Q: The target is the Outer membrane insertion C-terminal signal from Chitinophaga.

Target sequence: MRMLTTLFLFTCIAAQAQDSTAKKLRFSLEGMIGVSFGNSLTAINVGGPHLKLKVGEQWSVGICALPSLFIHEGKPEPKLGLGFRVDYRRFVFLVPGYYLSNQSRWLWSYGIGYKFH

Starting minibinder sequence: DPFKDWRKAFVKDVVDTLNAVVDPLEKVEGGNEIIVKILELFLMILELLDDDSKEVIKLKKRIKKLLKKRRKLVAAEKHN

Predicted structure:
């Protein structure tokens, strides 16, 4: 299992080095709703733009920006989540980070989303 | 507009988040290419708001200027 993952990553890196551009790395805009959780943190996320790289027939990985209702220590705020996602069919596994400007630190969360198209 | 306070809070957070990502990436080799992609993501978020408020319009313009500058830096790095 670990050997397959490592070999896959090296193959992806080598293919990117041989390709001339970001043709494999594409912007996508898909409707999605999700929820994520962290330490004293719950967020409700909605779909937004992301940069995705197809890594399988039904799998992609990417970086996303997620408009969110951010609930931290019981106080809801609108915030932009920035982080990582893994898409499998209609399901999205999310790792959004939220920046707390008053504390100069990031809060990370983990969650699941669902695409409706 | 009943969403004015929400919009202002969200726009402020977008700015704070952008600065928190861009500042450390300026110090990393190849970081300008990553900054370009992040700026493009943020611009797409702001265009999805479809908001003609002065705050959003000004932020979109600022991001477009930063994109132009950073794309020139990326091009210069590839030729040197």
């Amino acid at each position: 299992m670990r050997m397959l993952t490592t070999l896959f990553l090296f193959t992806c890196i080598a293919a990117q080095a041989q390709d001339s551009t970001a043709k494999k790395l594409r912007f996508s805009l898909e409707g999605m709703i999700g929820v994520s959780f962290g330490n004293s943190l719950t967020a409700i996320n909605v779909g937004g733009p992301h940069l995705k790289l197809k890594v399988g027939e039904q799998w992609s990985v990417g970086i996303c920006a997620l408009p969110s209702l951010f609930i931290h220590e019981g106080k809801p705020e609108p915030k932009l989540g920035l982080g990582f996602r893994v898409d499998y069919r209609r399901f999205v596994f999310l790792v959004p980070g939220y920046y707390l400007s008053n504390q100069s630190r990031w809060l990370w969360s983990y969650g699941i989303g669902y695409k409706f198209h | 507009d009943p969403f004015k306070d929400w919009r202002k809070a969200f726009v402020k957070d977008v700015v704070d988040t952008l600065n928190a990502v861009v500042d450390p990436l300026e110090k990393v080799e190849g970081g300008n290419e990553i900054i370009v992609k992040i700026l493009e993501l943020f611009l797409m978020i702001l265009e999805l708001l479809d908001d003609d408020s002065k705050e959003v319009i000004k932020l979109k313009k600022r991001i477009k200027k930063l994109l132009k500058k950073r794309r020139k830096l990326v091009a210069a790095e590839k030729h040197n």

A: Every structure and binding outcome discussed here is computed rather than measured.

Q: Would you expect changing the binder's Ala20 to Met to loosen its hold on the target?

A: Yes, the predicted hold loosens greatly. Ala20, in helix 1, rests against the target's Tyr99 and Trp106. With Met there, no reliable bound arrangement emerges, perhaps because a long side chain fits poorly beside those rings. The starting design remains the parent sequence, on which the next variant is built.

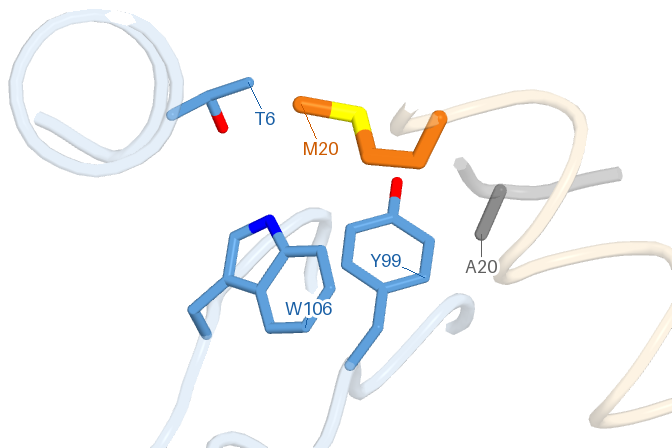
Ala20 to Met is shown near target Tyr99 and Trp106, with the old side chain gray, the new one orange and target residues blue. Dashes in these pictures mark polar contacts in a single prediction; some don't hold up in repeat predictions, and the text doesn't count them.

Q: Is the interaction likely to be reinforced by Asp13 to Trp with Met44 to Phe?

A: No, it is predicted to be severely undermined. Asp13, in helix 1, forms a salt bridge with target Lys79 and a hydrogen bond to the backbone of target Leu80. Met44, in helix 2, lies against target Phe27 and Pro49. The variant has no dependable placement. Trp cannot keep the salt bridge, though either substitution could be responsible.

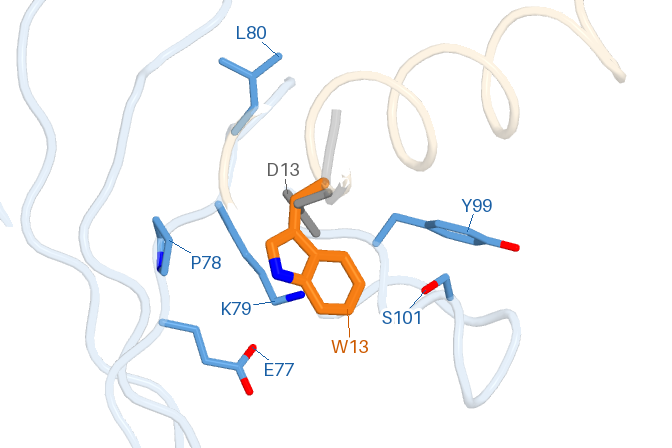
Asp13 to Trp is shown near target Pro78, Lys79 and Leu80.

Q: Assuming the Ala20 to Tyr variant were built, would it bind better than the parent sequence?

A: Probably not; it is predicted to fall far short. Tyr still meets target Tyr99 and Trp106, and binder Asp16 gains contact with Tyr99, so the contacts do not explain the drop. Together with the Met result, it suggests that large side chains are unwelcome here.

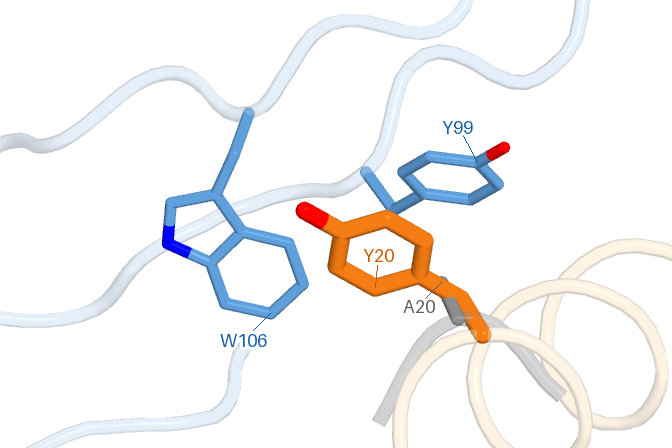
Ala20 to Tyr is shown beside target Tyr99 and Trp106.

Q: Would you expect Asp13 to Glu with Leu48 to Ser to loosen the hold?

A: Yes, the modelled hold is much looser, and the binder's position becomes uncertain. Glu keeps the charge, but its extra length may spoil the fit to target Lys79 and Leu80. In helix 2, small, polar Ser replaces a Leu that touches target Leu29. The two effects cannot be separated.

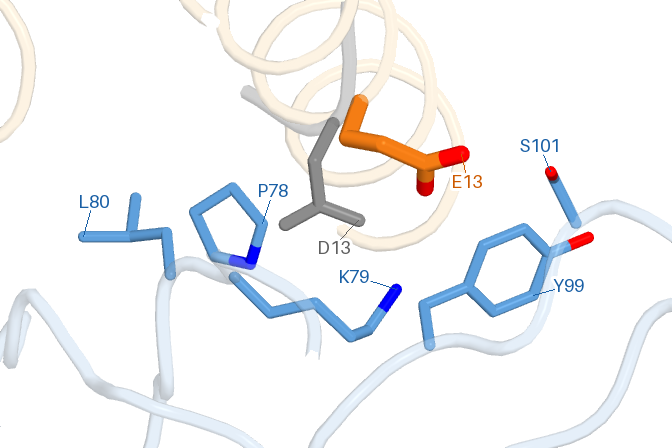
Asp13 to Glu is laid onto the earlier design's pose, near target Lys79 and Leu80.

Q: Is the interaction likely to be reinforced by Phe10 to Glu with Leu41 to Val?

A: No, the prediction is far weaker binding, with no convincing complex. Binder Phe10, in helix 1, nestles among target Pro67, Pro78, Lys79 and Leu80, while Leu41, in helix 2, meets target Phe27, Pro49 and His50. Burying a charge at the first site or shortening the side chain at the second could each be costly.

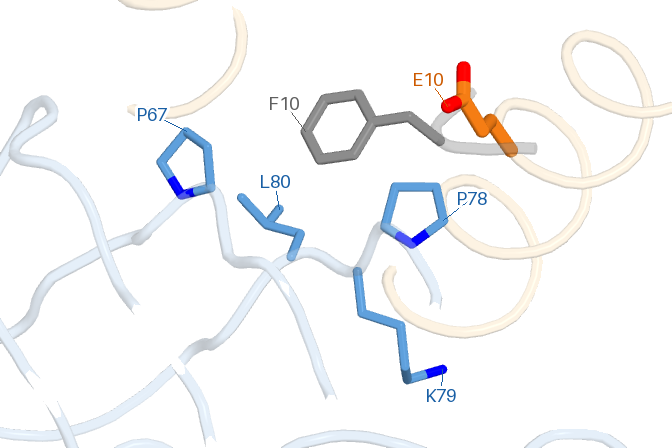
Phe10 to Glu is overlaid on the earlier design's pose, among target Pro67, Pro78, Lys79 and Leu80.

Q: If a variant with binder Ile63 to Val and Lys64 to Arg were built, would it beat the parent sequence?

A: Most likely, yes; predicted binding improves, and this becomes the parent sequence. Both substitutions are conservative and sit in helix 3. Neither position has a lasting contact with the target before or after, so the contacts offer no explanation.

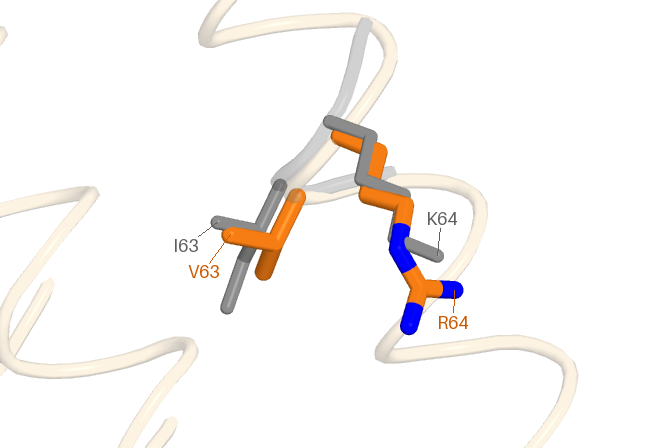
Ile63 to Val and Lys64 to Arg are shown, with no target residue close enough to draw.

Q: Would Thr17 to Val with Ile45 to Ala loosen the hold?

A: Yes, it is expected to loosen sharply. Thr17, in helix 1, leans on target Trp106, and Ile45, in helix 2, fits among target Pro49, Ala65, Pro67 and Leu80. Both replacements only graze the target. Binder Ala20 also loses target Trp106, and binder Leu41 loses target Phe27. Thinner packing along both helices is a plausible cause.

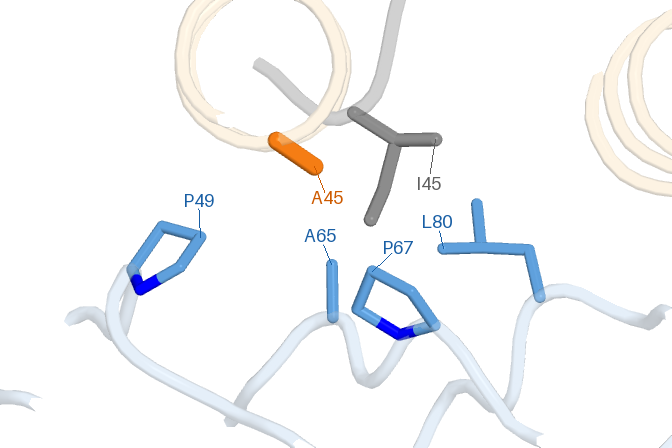
Ile45 to Ala is shown among target Pro49, Ala65, Pro67 and Leu80.

Q: Are Ala9 to Ile and Asp13 to Gln together likely to reinforce the interaction?

A: No, they are predicted to undermine it badly, leaving no trustworthy placement. Gln can form hydrogen bonds but lacks the charge to pair with target Lys79. Ile adds bulk where Ala9, in helix 1, touches target Pro78, so crowding may also contribute.

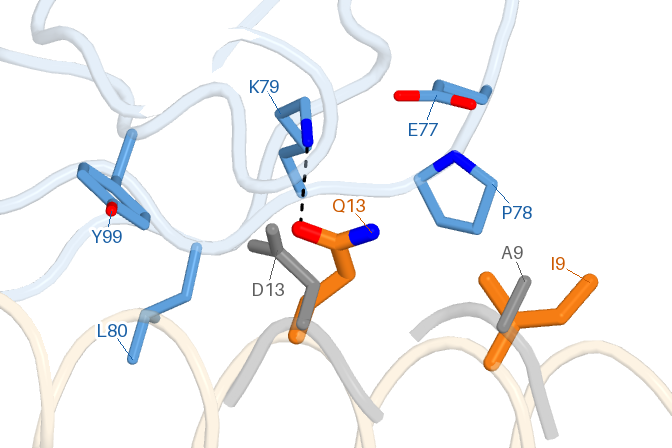
Asp13 to Gln and Ala9 to Ile are shown near target Pro78, Lys79 and Leu80.

Q: Would a variant carrying Trp6 to Leu and Asp16 to Thr outdo the parent sequence?

A: Probably not; they are about even in predicted binding, so neither substitution is kept. In helix 1, Trp6 touches target Leu69, Glu77 and Pro78, whereas Leu reaches only Pro78. Thr16 trades Asp's hydrogen bond and packing with target Ser101 for contact with target Tyr99. Either the lost contacts matter little or the changes offset each other.

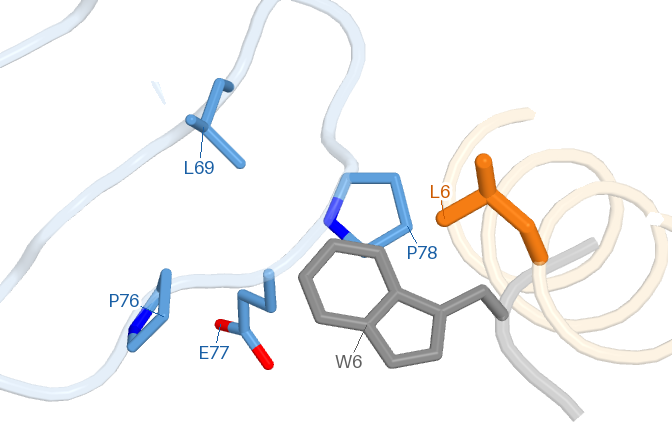
Trp6 to Leu is shown beside target Leu69, Pro76, Glu77 and Pro78.

Q: Would you expect Asp5 to Glu to loosen the hold?

A: No, the computed hold is essentially unchanged, and the parent sequence stays. This helix 1 position keeps its charge, and neither residue consistently touches the target. Binder Leu41 picks up target Ile63, without evident benefit.

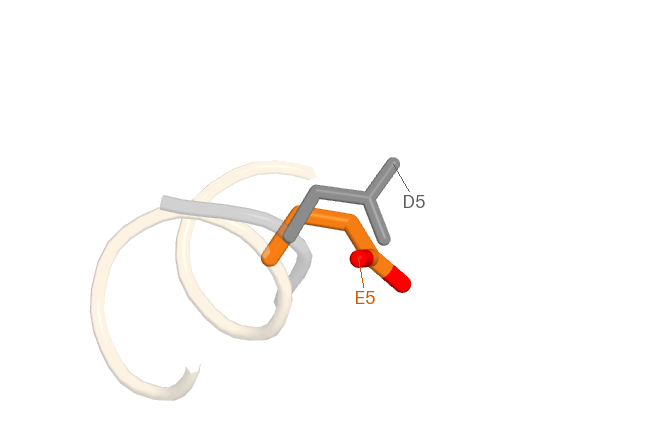
Asp5 to Glu is shown, with no target residue near enough to include.

Q: Is the interaction likely to be reinforced by Asp13 to Tyr with Leu41 to Trp?

A: No, it is modelled as far weaker, with no clear binding mode. Tyr cannot reproduce Asp's salt bridge to target Lys79, and Trp may be too large for Leu's place against target Phe27, Pro49 and His50. Either could account for the loss.

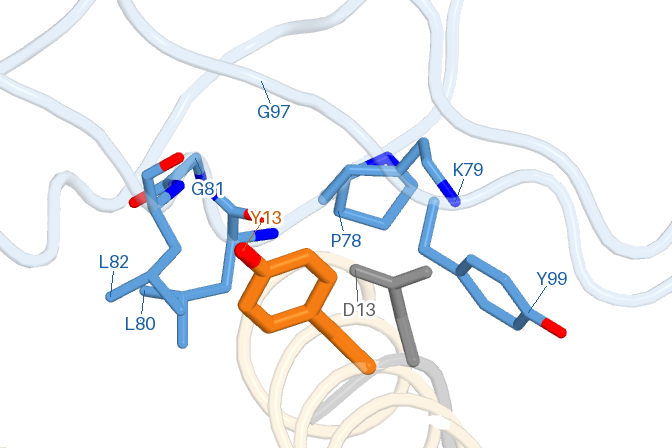
Asp13 to Tyr is laid onto the earlier design's pose, near target Lys79, Leu80 and Tyr99.

Q: Assuming a variant with Glu40 to Gln and Ile45 to Thr were built, would it beat the parent sequence?

A: Most likely, yes; it is predicted to bind better, and both helix 2 substitutions carry forward. Gln40 keeps Glu's contact with target Phe27. Thr45 retains target Pro49 and Pro67 but gives up Ala65 and Leu80, while binder Leu41 gains target Ile63. Removing a charge beside an aromatic ring may help, and Thr preserves Ile's branched shape, but neither substitution can be credited alone.

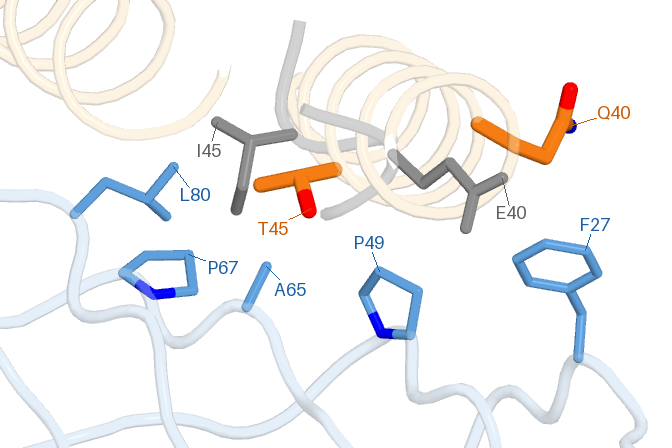
Ile45 to Thr and Glu40 to Gln are shown near target Phe27, Pro49 and Pro67.

Q: Would you expect Leu41 to His with Phe42 to Tyr to loosen the hold?

A: Yes, the predicted loss is large. His41 keeps target Phe27 and Ile63 but exchanges Pro49 and His50 for Leu51. Its helix 2 neighbor Phe42 lies against target Leu80 and Leu82, whereas Tyr finds no stable contact. Binder Thr17 gains Leu82, but binder Ile34 and Lys37 lose target Ala14 and Phe27, respectively. Added polarity probably suits this greasy surface poorly.

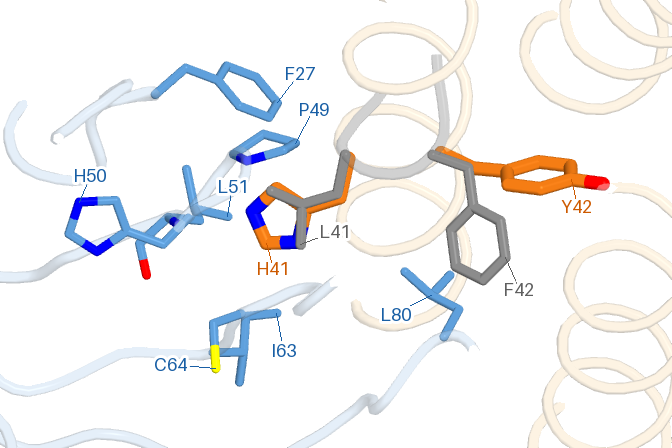
Leu41 to His and Phe42 to Tyr are shown near target Phe27, Leu51, Ile63 and Leu80.

Q: Is Leu25 to Tyr with Gln40 to Phe likely to reinforce the interaction?

A: No, it is predicted to weaken it. Leu25, in helix 1, touches the target's Phe10, while Tyr instead contacts and hydrogen bonds to target Thr11. Phe40 still meets target Phe27, but binder Lys37 and Leu41 lose that ring, and binder Ile34 loses target Ala14. The larger side chains may disturb the surrounding fit.

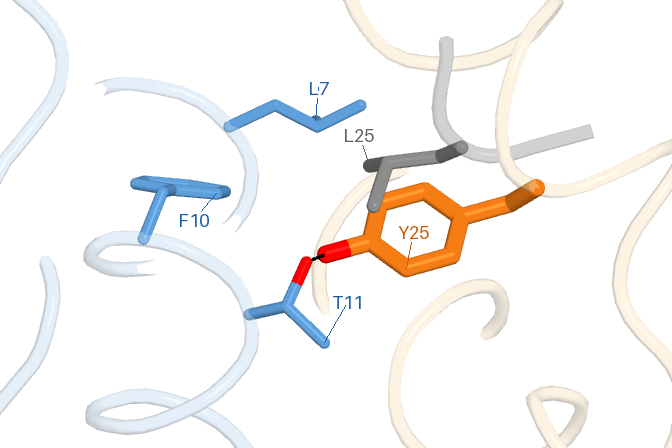
Leu25 to Tyr is shown beside target Leu7, Phe10 and Thr11.

Q: If the Ala20 to Pro variant were built, would it beat the parent sequence?

A: Most likely, yes; computed binding improves, and Pro20 joins the parent sequence. It keeps target Tyr99 but lets go of Trp106. Binder Thr17 gains target Leu82 and Tyr99, and binder Leu18 gains target Leu80. Meanwhile, binder Asp16 loses its hydrogen bond to target Ser101, and binder Phe42 loses Leu80. Pro often disrupts helices, but it is compact, unlike Met or Tyr, and may reshape helix 1 so that its neighbors fit more closely.

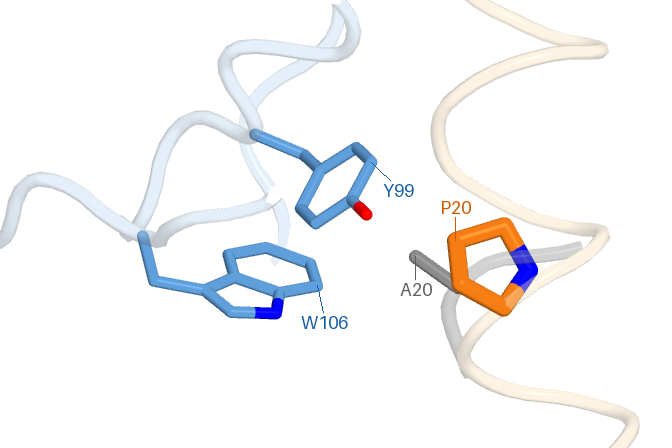
Ala20 to Pro is shown beside target Tyr99 and Trp106.

Q: Would you expect Val14 to Thr to loosen the hold?

A: Yes, the predicted hold loosens greatly. Val14, in helix 1, sits against target Leu80, which Thr only brushes, and the binder shifts. Binder Leu41, Phe42 and Thr45 gain target Cys64, Leu80 and Pro49, respectively, but Trp6 loses target Pro76, and Thr17 loses target Leu82 and Tyr99. Because Val and Thr are similar in size, the likely problem is a hydroxyl in a nonpolar spot.

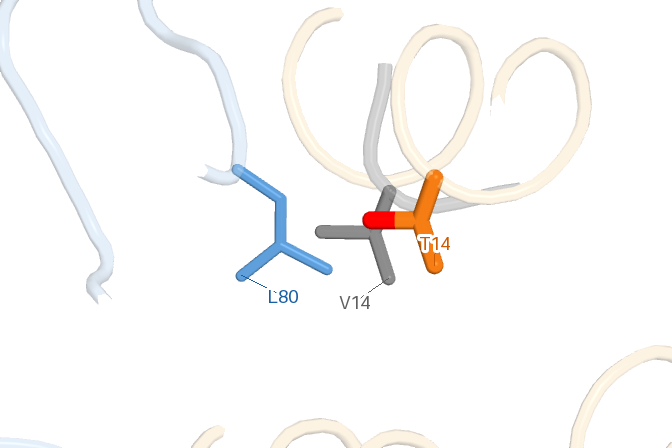
Val14 to Thr is shown beside target Leu80.

Q: Which design comes out best overall?

A: The one carrying Ala20 to Pro, Glu40 to Gln, Ile45 to Thr, Ile63 to Val and Lys64 to Arg. It is predicted to bind far better than the start, with a confidently modelled interface.

Its sequence is: DPFKDWRKAFVKDVVDTLNPVVDPLEKVEGGNEIIVKILQLFLMTLELLDDDSKEVIKLKKRVRKLLKKRRKLVAAEKHN

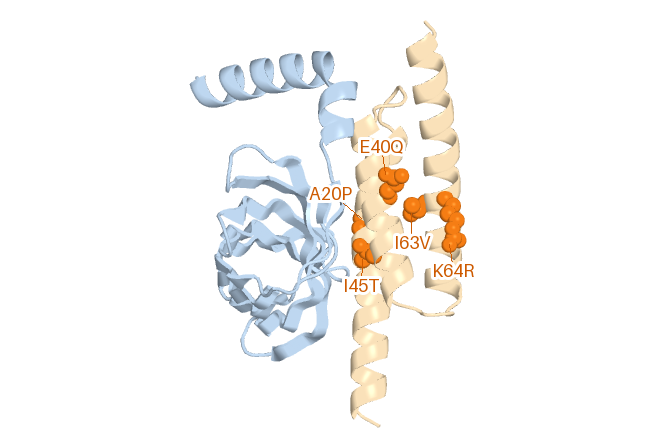
The whole final complex is shown with the target pale blue, the binder pale orange and side chains that differ from the start as orange spheres.

Q: What does this target want from a binder?

A: The predictions favor two helices presenting a mostly nonpolar face to the target's strands. On helix 1, that means aromatic Phe10 and nonpolar Val14 against target Leu80, and a compact residue at position 20 beside target Tyr99, with Pro the best tried. They also favor keeping Asp13 for target Lys79 and the Leu80 backbone, although every replacement there comes paired with another substitution.

On helix 2, they favor hydrophobic Leu41, Phe42, Met44 and Leu48 across target Phe27, Leu29, Pro49, Ile63 and Leu82, alongside neutral Gln40 and branched Thr45. That evidence also comes from pairs. Binder positions 5, 6 and 16 appear more tolerant.

The clearest things to avoid are a large side chain at position 20 and a hydroxyl at 14. Paired substitutions also caution against a charge at 10, added polarity at 41 and 42, and Ala45 combined with Val17.